The nanobody covered one face of a helix in the DUF4911 domain-containing protein from Saganbacteria, together with a neighboring strand and the adjoining loops. This surface mixed aromatic and proline side chains with scattered charges.

Target sequence: MKNSIDYYIKVPAKDIHFWCPFFEAFEGMLVLRTPNPPEGEIGILHISVSPDFKEQFEGEVKKHGLEFTNI

Starting nanobody: QVQLQESGGGLVQTGGSLRLSCKASGRFFNKIAEAWSRQAPGKQREFVASISRSDGSTYYSGSVKGRFTVSRDNAKETVYLQMNDLKPEDSAVYYCAAFDERPEDGEYEIKAYWGRGTQVTVSS

Here is the predicted structure of the unmutated complex.
């Protein structure tokens, strides 16, 4: 059984270079992937989050006004 | 093998300044950014600042914005953190990082390489 929780976050493509270092600072609590190189102005972050970090992670997303997406 | 080495830490009085340096060696697949984080005793490691490889854009945590400046010298393969108006709450071990975008399972994984850290202590 997988314990991680998958999130997909839409960000401006130009900001991917900030968000990757930002989330990777939470060492051991999440794994960050990019499904594809950005095409156009919108990028997608695929973040697999430890259940124990779920509330803190969602708080960070809300604090910074990030947008979840379904795919 | 990728290695990062921080330097420039030390003891400084409140209101003072320090400049940290981070030198990278080794080979990256596709380095996309460098960053600084910090960890005070008993606290979780937190983001400080980052700089993009693609266009040089910089980002700062709210606690350091306006006081800290991250920069990069590509010729020296060195990233800097200029820290001004230092406060006791800035005391921490400062880590530099480089982020490599590497192929993994049909996606790209962001692999973080962290240095060993350099201590910054701000006295009141």
């Amino acid at each position: 059984m997988k314990n991680s929780i998958d999130y997909y976050i839409k960000v401006p493509a130009k900001d991917i270079h900030f968000w990757c270092p930002f989330f990777e600072a939470f060492e051991g609590m999440l794994v960050l992937r990019t499904p594809n190189p950005p095409e156009g102005e919108i990028g997608i972050l695929h973040i697999s989050v430890s259940p124990d970090f779920k509330e803190q992670f969602e708080g960070e997303v809300k604090k910074h006004g990030l947008e979840f997406t379904n795919i | 093998q990728v290695q990062l080495q921080e330097s420039g830490g030390g003891l400084v009085q409140t209101g003072g300044s320090l400049r940290l340096s981070c030198k990278a060696s080794g080979r990256f697949f596709n380095k996309i950014a460098e960053a600084w984080s910090r960890q005070a005793p008993g606290k979780q490691r937190e983001f400080v600042a980052s700089i993009s490889r693609s266009d040089g854009s910089t980002y700062y945590s709210g606690s350091v914005k306006g006081r800290f400046t991250v920069s990069r010298d590509n010729a020296k393969e060195t990233v800097y953190l200029q820290m001004n108006d230092l406060k006791p709450e800035d005391s921490a071990v400062y880590y530099c990082a480089a982020f490599d975008e590497r192929p993994e399972d049909g996606e790209y994984e962001i692999k973080a390489y962290w240095g060993r850290g350099t201590q910054v202590t701000v006295s009141s």

Residues are numbered sequentially along each chain, without an antibody numbering scheme. All structures were modeled, and every binding outcome is a prediction drawn from those models, not a measurement. At the start, CDR1, CDR2 and framework residue F47 lay over the target helix around H17, F18 and P21, while CDR3 reached along target residues L32 to P35. Each mutant was built from the best design so far, the incumbent, and compared with it.

The first mutant combined S52→A in CDR2 with D105→Y in CDR3. S52 had rested against target H17, and D105 had only grazed target R33. Under these swaps, predicted affinity hardly moved. Alanine kept the contact with H17 and tyrosine found no lasting partner, so the larger side chain apparently added nothing. The starting design remained the incumbent.

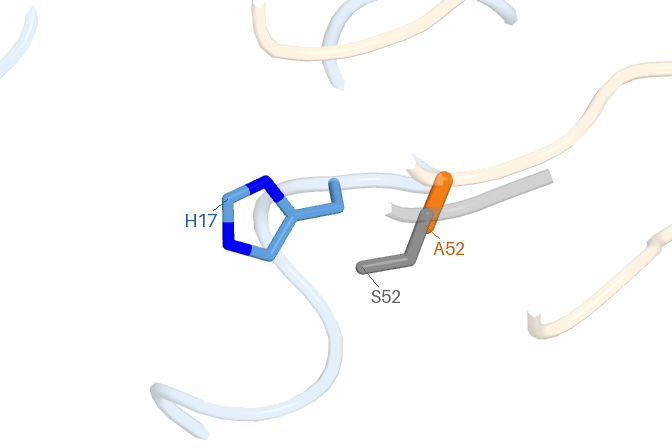
The S52→A swap beside target H17, with the old side chain in gray, the new one in orange and the target in blue. Dashes in these pictures mark polar contacts in a single prediction; some don't hold up in repeat predictions, and the text doesn't count them.

S52→A was then made alone, removing the hydroxyl from the serine that lay against target H17. Following this swap, the complex showed essentially unchanged predicted binding. A52 still met H17, and binder E109 picked up a contact with target V31. The hydroxyl seemed dispensable in this background, and the swap was not kept.

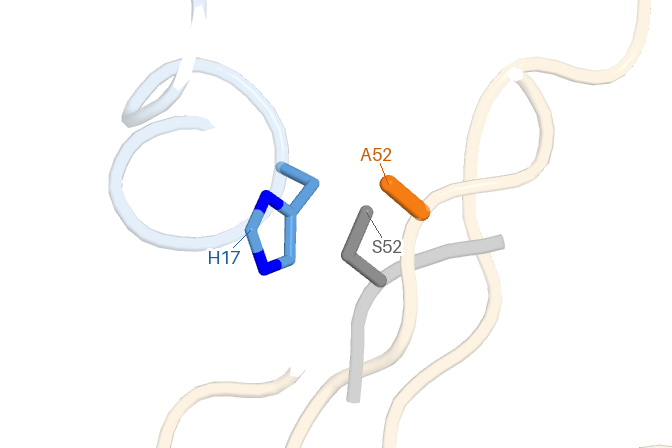
The S52→A swap next to target H17.

The next mutant paired S54→D in CDR2 with E104→D in CDR3. S54 had been at the fringe of target H17, and E104 had leaned on target R33. The swaps rendered the binder more potent in the prediction. D54 settled against H17, and D104 formed a salt bridge with R33, perhaps because the shorter side chain placed its carboxylate better. Either could have accounted for the gain, and both were carried forward.

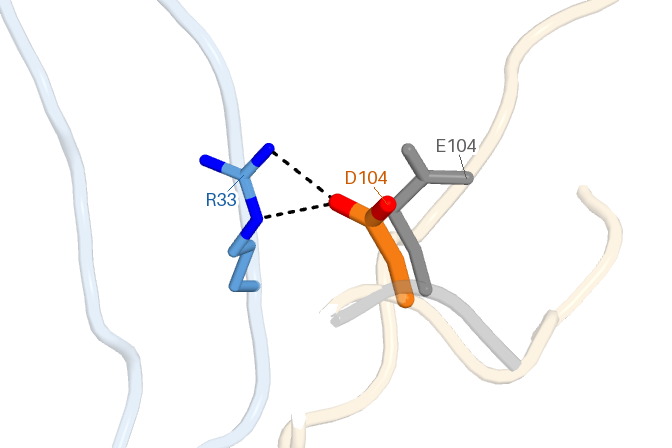
The E104→D swap and target R33.

K31→L replaced a CDR1 lysine that had no persistent contact with the target. The binder with this swap was predicted to outbind the incumbent. Leucine made no persistent contact either, so the contacts did not explain the improvement. This mutant became the incumbent.

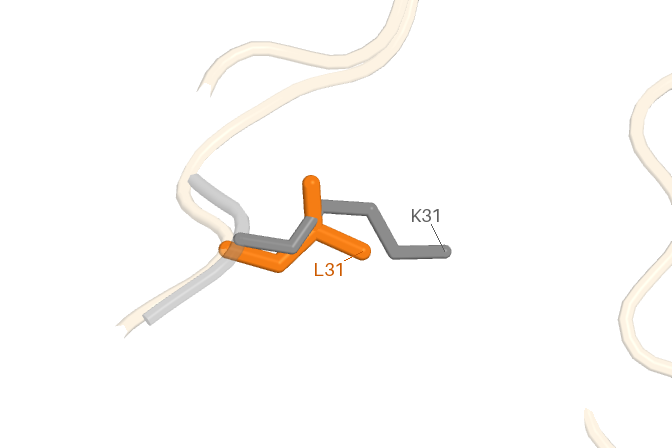
The K31→L swap, with no target residue near enough to be drawn.

S52→A was made again in this background, where the serine both lay against target H17 and hydrogen-bonded to it. The predicted verdict on binding was unfavorable. Alanine preserved the packing but could not form the hydrogen bond, and binder Y108 gained a contact with target N36. The hydroxyl may have mattered more here because it now had a partner, which it had lacked in the starting design. Serine was retained.

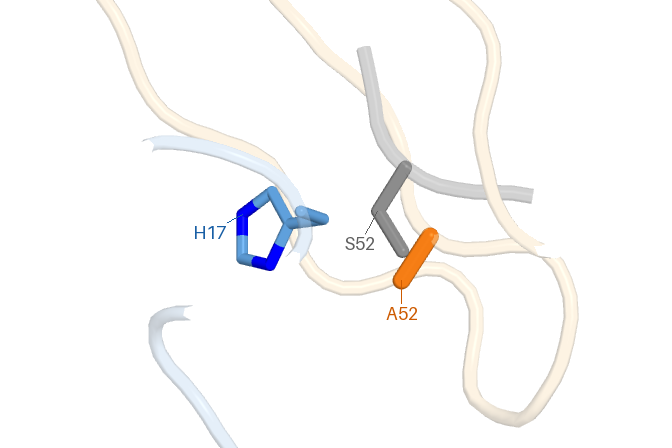
The S52→A swap at target H17.

A33→T in CDR1 was combined with E101→K in CDR3. Binder A33 had only brushed target H17 and P21, and E101 had been in marginal contact with target T34. Under these swaps, predicted affinity rose sharply. Binder T33 packed against H17 and hydrogen-bonded to it, while K101 stayed peripheral. Binder D54 also gained a hydrogen bond to H17 and binder R45 reached target A25, although CDR3 gave up packing on target T34 and P37.

Threonine offers both a hydroxyl and a methyl group, which suits a histidine ring that can both hydrogen-bond and pack. A better fit around H17 was therefore a plausible cause, but the charge reversal at position 101 was not tested separately. Both swaps entered the incumbent.

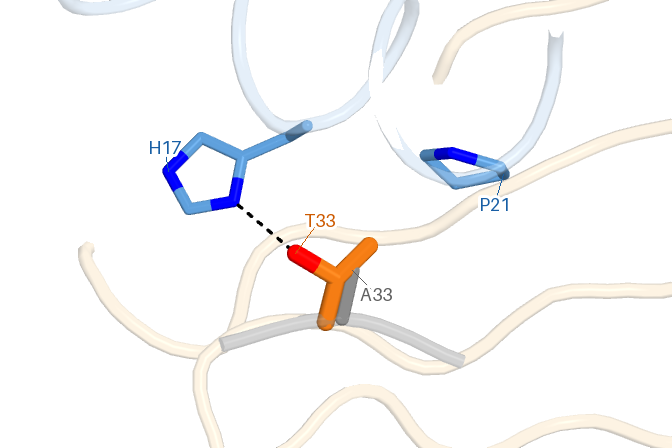
The A33→T swap with target H17 and P21.

The following mutant carried S50→L in CDR2 and Y108→W in CDR3. S50 had hydrogen-bonded to the backbone of target H17 and sat against target P21, while Y108 had paired with target T34 backbone to backbone. Following these swaps, the complex showed severely impaired predicted binding. No reliable bound arrangement emerged, so new contacts could not be assigned. Leucine lacked the hydroxyl and may have crowded the helix, though the larger ring at position 108 could also have contributed. Neither swap was kept.

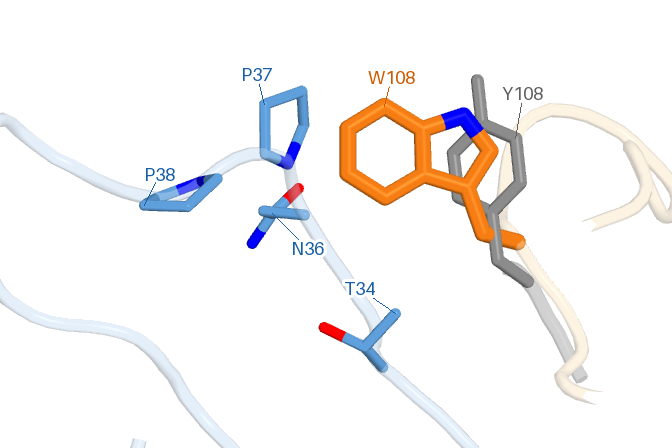
The Y108→W swap, overlaid on the earlier design's pose, near target T34, N36, P37 and P38.

S52→A was next paired with D104→L. S52 had packed and hydrogen-bonded with target H17, and D104 had held target R33 through packing, a salt bridge and a backbone hydrogen bond. The pair left the binder neither clearly more nor less potent in the prediction. Both new residues kept only the packing, and binder D54 lost its hydrogen bond to H17.

These polar contacts thus appeared expendable here, even though S52→A alone had been predicted to weaken an earlier incumbent. Binder T33 may now have compensated at H17, or leucine may have offset a loss by lying along the arginine's aliphatic stem. The incumbent stood.

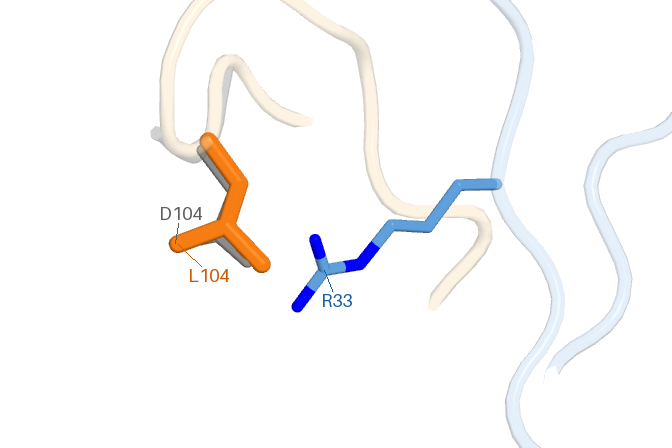
The D104→L swap beside target R33.

A35→W placed the largest side chain at a CDR1 position where alanine had rested on target P21. The binder with this swap was predicted to fall far short of the incumbent. Tryptophan touched P21 and E24, and binder I110 regained target T34, but framework Q44 lost target F26 and Q56, and framework R45 lost target A25. The ring probably took up too much room over the proline and shifted the framework against the end of the helix. Alanine stayed.

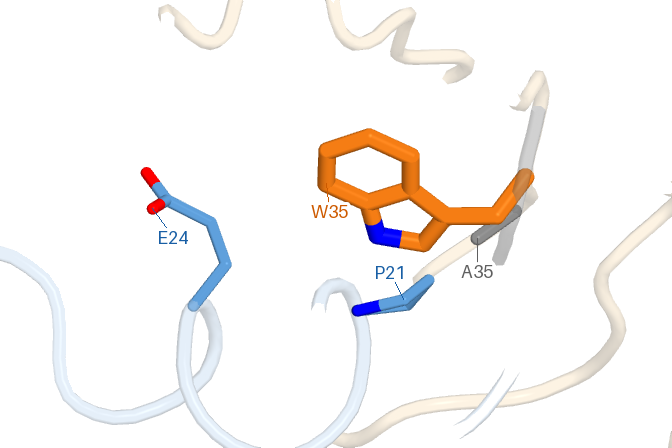
The A35→W swap with target P21 and E24.

D104→L was then combined with I110→R, also in CDR3. D104 had been salt-bridged to target R33, while I110 had packed against target C20 and L32 and formed a backbone hydrogen bond with L32. The predicted verdict was strongly unfavorable, and the model could not place the binder with confidence. Because L104 had been tolerated in another pairing, suspicion fell on R110, which would bring a charge into a nonpolar patch. That swap was not isolated, however, and both were dropped.

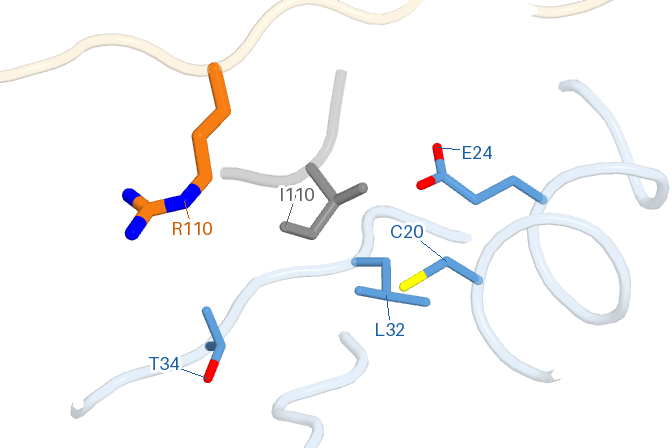
The I110→R swap, overlaid on the earlier design's pose, among target C20, E24, L32 and T34.

Y108→S removed the ring from the CDR3 residue whose backbone paired with that of target T34. Under this swap, predicted affinity stayed about level. Serine kept the backbone bond and added a hydrogen bond to target N36, while binder R45 made further contacts with target A25 and E27. Position 108 seemed to act mainly through its main chain, which a small residue could supply equally well. The incumbent was unchanged.

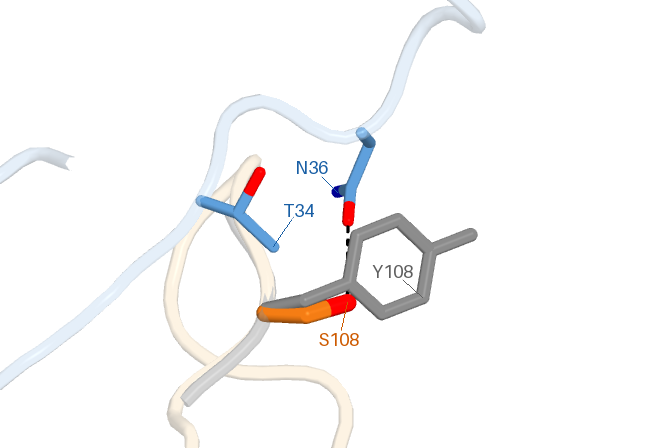
The Y108→S swap with target T34 and N36.

D105→G stripped the side chain from a CDR3 residue that had only skimmed target R33. Following the swap, predicted binding was much the same. Glycine had no stable target contact, and binder R45 no longer packed on target A25. Together with the earlier tyrosine, this suggested that position 105 lay outside the working interface. The swap was not adopted.

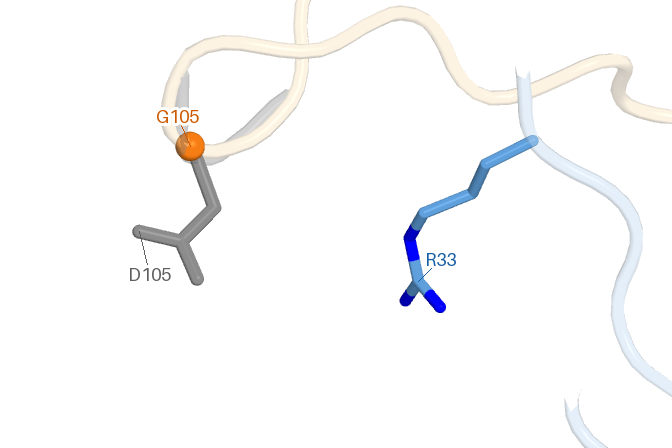
The D105→G swap near target R33.

Another mutant joined F99→Y and E107→F in CDR3. F99 had covered target P21 and E24. E107 had lain against target R33, P35 and H46, with a salt bridge to R33 and a hydrogen bond to H46. The swaps rendered the binder far less potent in the prediction.

Y99 retained the phenylalanine's contacts, whereas F107 touched only target T34 and P35. Contacts also shifted elsewhere: binder T33 moved its hydrogen bond to the backbone of H17, and binder R45 lost its salt bridge with target E27. Removing a carboxylate suited to both arginine and histidine was the likelier cause, although the added hydroxyl at position 99 could not be excluded. The mutant was set aside.

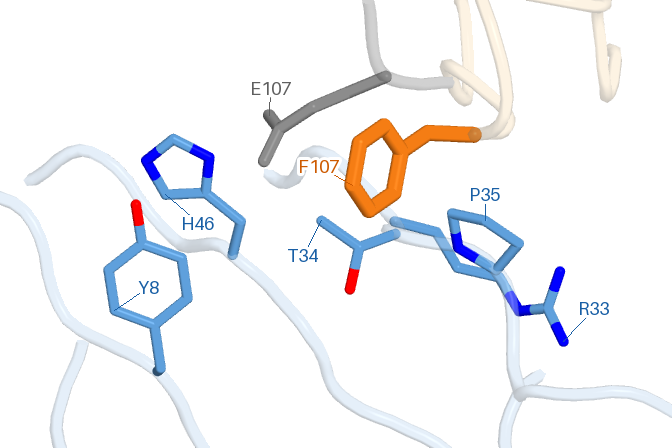
The E107→F swap among target Y8, R33, T34, P35 and H46.

A35→V and S50→A altered two small binder residues that had sat against target P21, with S50 also bonded to the backbone of target H17. The binder with these swaps was predicted to underperform the incumbent by a wide margin. Its position on the target was too uncertain to read contacts from. Branching at position 35, loss of the hydroxyl at position 50, or both may have spoiled a close fit over the helix. Neither was carried forward.

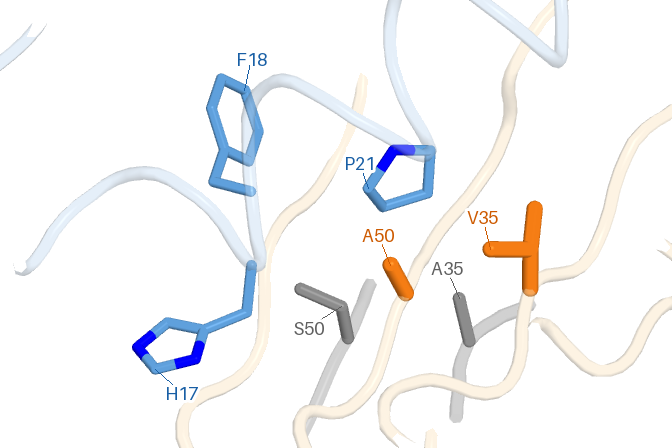
The S50→A and A35→V swaps with target H17, F18 and P21.

A112→Y enlarged a CDR3 residue that had rested against target E24. The predicted verdict on binding was markedly unfavorable. Tyrosine still packed on E24 and even hydrogen-bonded to it, but binder E107 lost its hydrogen bond to target H46. The ring may have displaced CDR3 enough to cost more than the new bond returned. Alanine was retained.

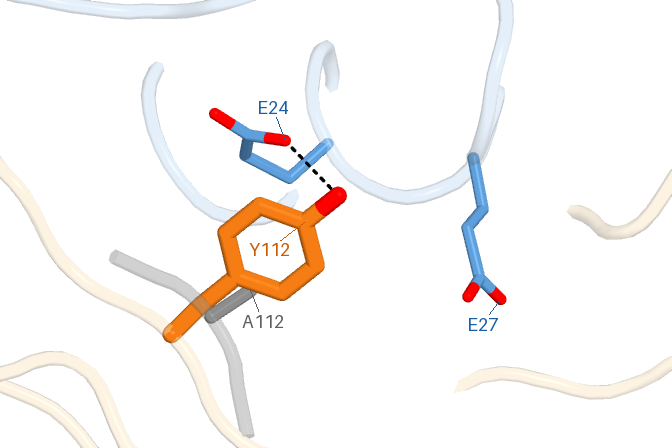
The A112→Y swap with target E24 and E27.

Y59→K in CDR2 was paired with I110→T. Y59 had lain against target H17 and F18 and hydrogen-bonded to the backbone of target K14, while I110 had occupied the patch formed by target C20 and L32. Under these swaps, predicted affinity fell steeply, and no dependable model of the complex was obtained. Both swaps replaced a largely nonpolar contact surface with a more polar one, so either could have been responsible. The incumbent was kept.

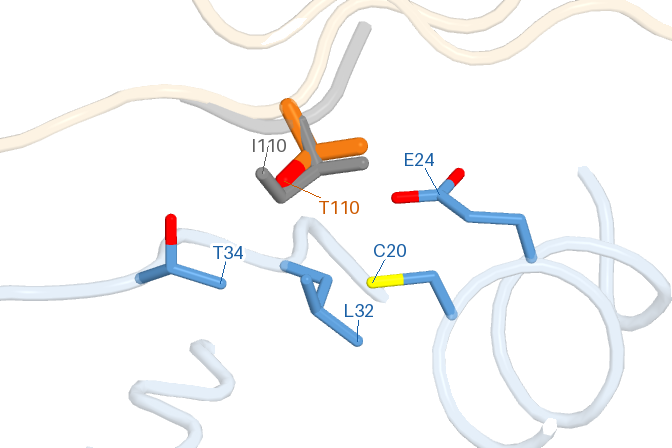
The I110→T swap among target C20, E24, L32 and T34.

S50→I was made alone, replacing the serine that had touched target P21 and bonded to the backbone of target H17. Following the swap, the complex showed greatly impaired predicted binding. Isoleucine packed on F18 and P21, but the hydrogen bond was gone. Binder F99 gained target C20, while binder F47 lost P21, R45 lost A25, and D104 lost its backbone bond to R33. Leucine, alanine and isoleucine all lacked the hydroxyl and all occurred in much weaker predicted binders, suggesting that it mattered, though only isoleucine was tested singly. Serine stayed.

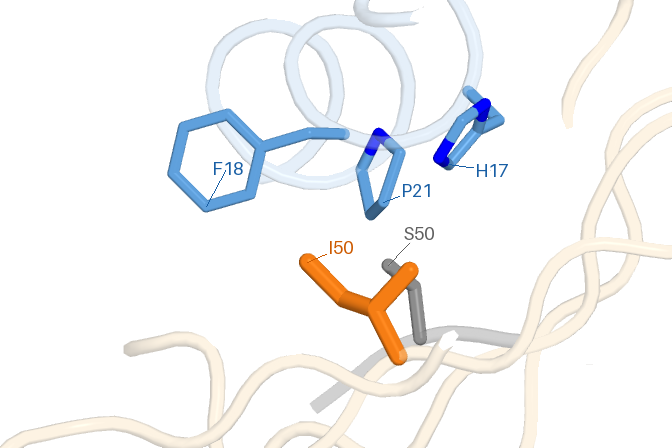
The S50→I swap with target H17, F18 and P21.

The best design overall carried K31→L, A33→T, S54→D, E101→K and E104→D. It was predicted to bind far better than the starting nanobody, with a confidently modeled interface.

Final sequence: QVQLQESGGGLVQTGGSLRLSCKASGRFFNLITEAWSRQAPGKQREFVASISRDDGSTYYSGSVKGRFTVSRDNAKETVYLQMNDLKPEDSAVYYCAAFDKRPDDGEYEIKAYWGRGTQVTVSS

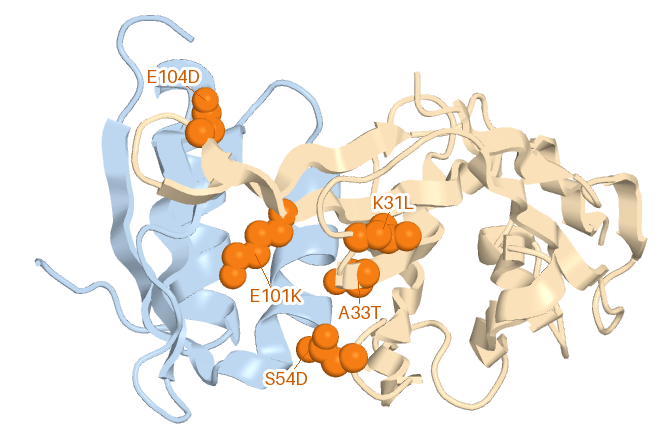
The final complex, with the target in pale blue, the binder in pale orange and the side chains that differ from the start as orange spheres.

On the target helix, the predictions favored small polar side chains around H17, supplied by binder T33, S52 and D54, with binder S50 bonding to its backbone. They favored small residues where the chains came close, namely binder A35 and S50 over target P21 and binder A112 against target E24. Binder aromatics F47, Y59 and F99 covered target F18, P21 and F22, and framework Q44 and R45 met target A25 to E27, although none of these was tested alone.

Along the strand, the favored designs kept a hydrophobic residue at binder position 110 against target C20 and L32, an acid at position 107 between target R33 and H46, and backbone pairing with target L32 and T34. The side-chain preferences at 107 and 110 rested on paired swaps. Binder positions 104 and 105 were more permissive, and 108 accepted serine. The predictions argued against added bulk at positions 35, 50 and 112, loss of the hydroxyl at 50 or the acid at 107, and polar or charged residues at 110, even where a replacement made new contacts of its own.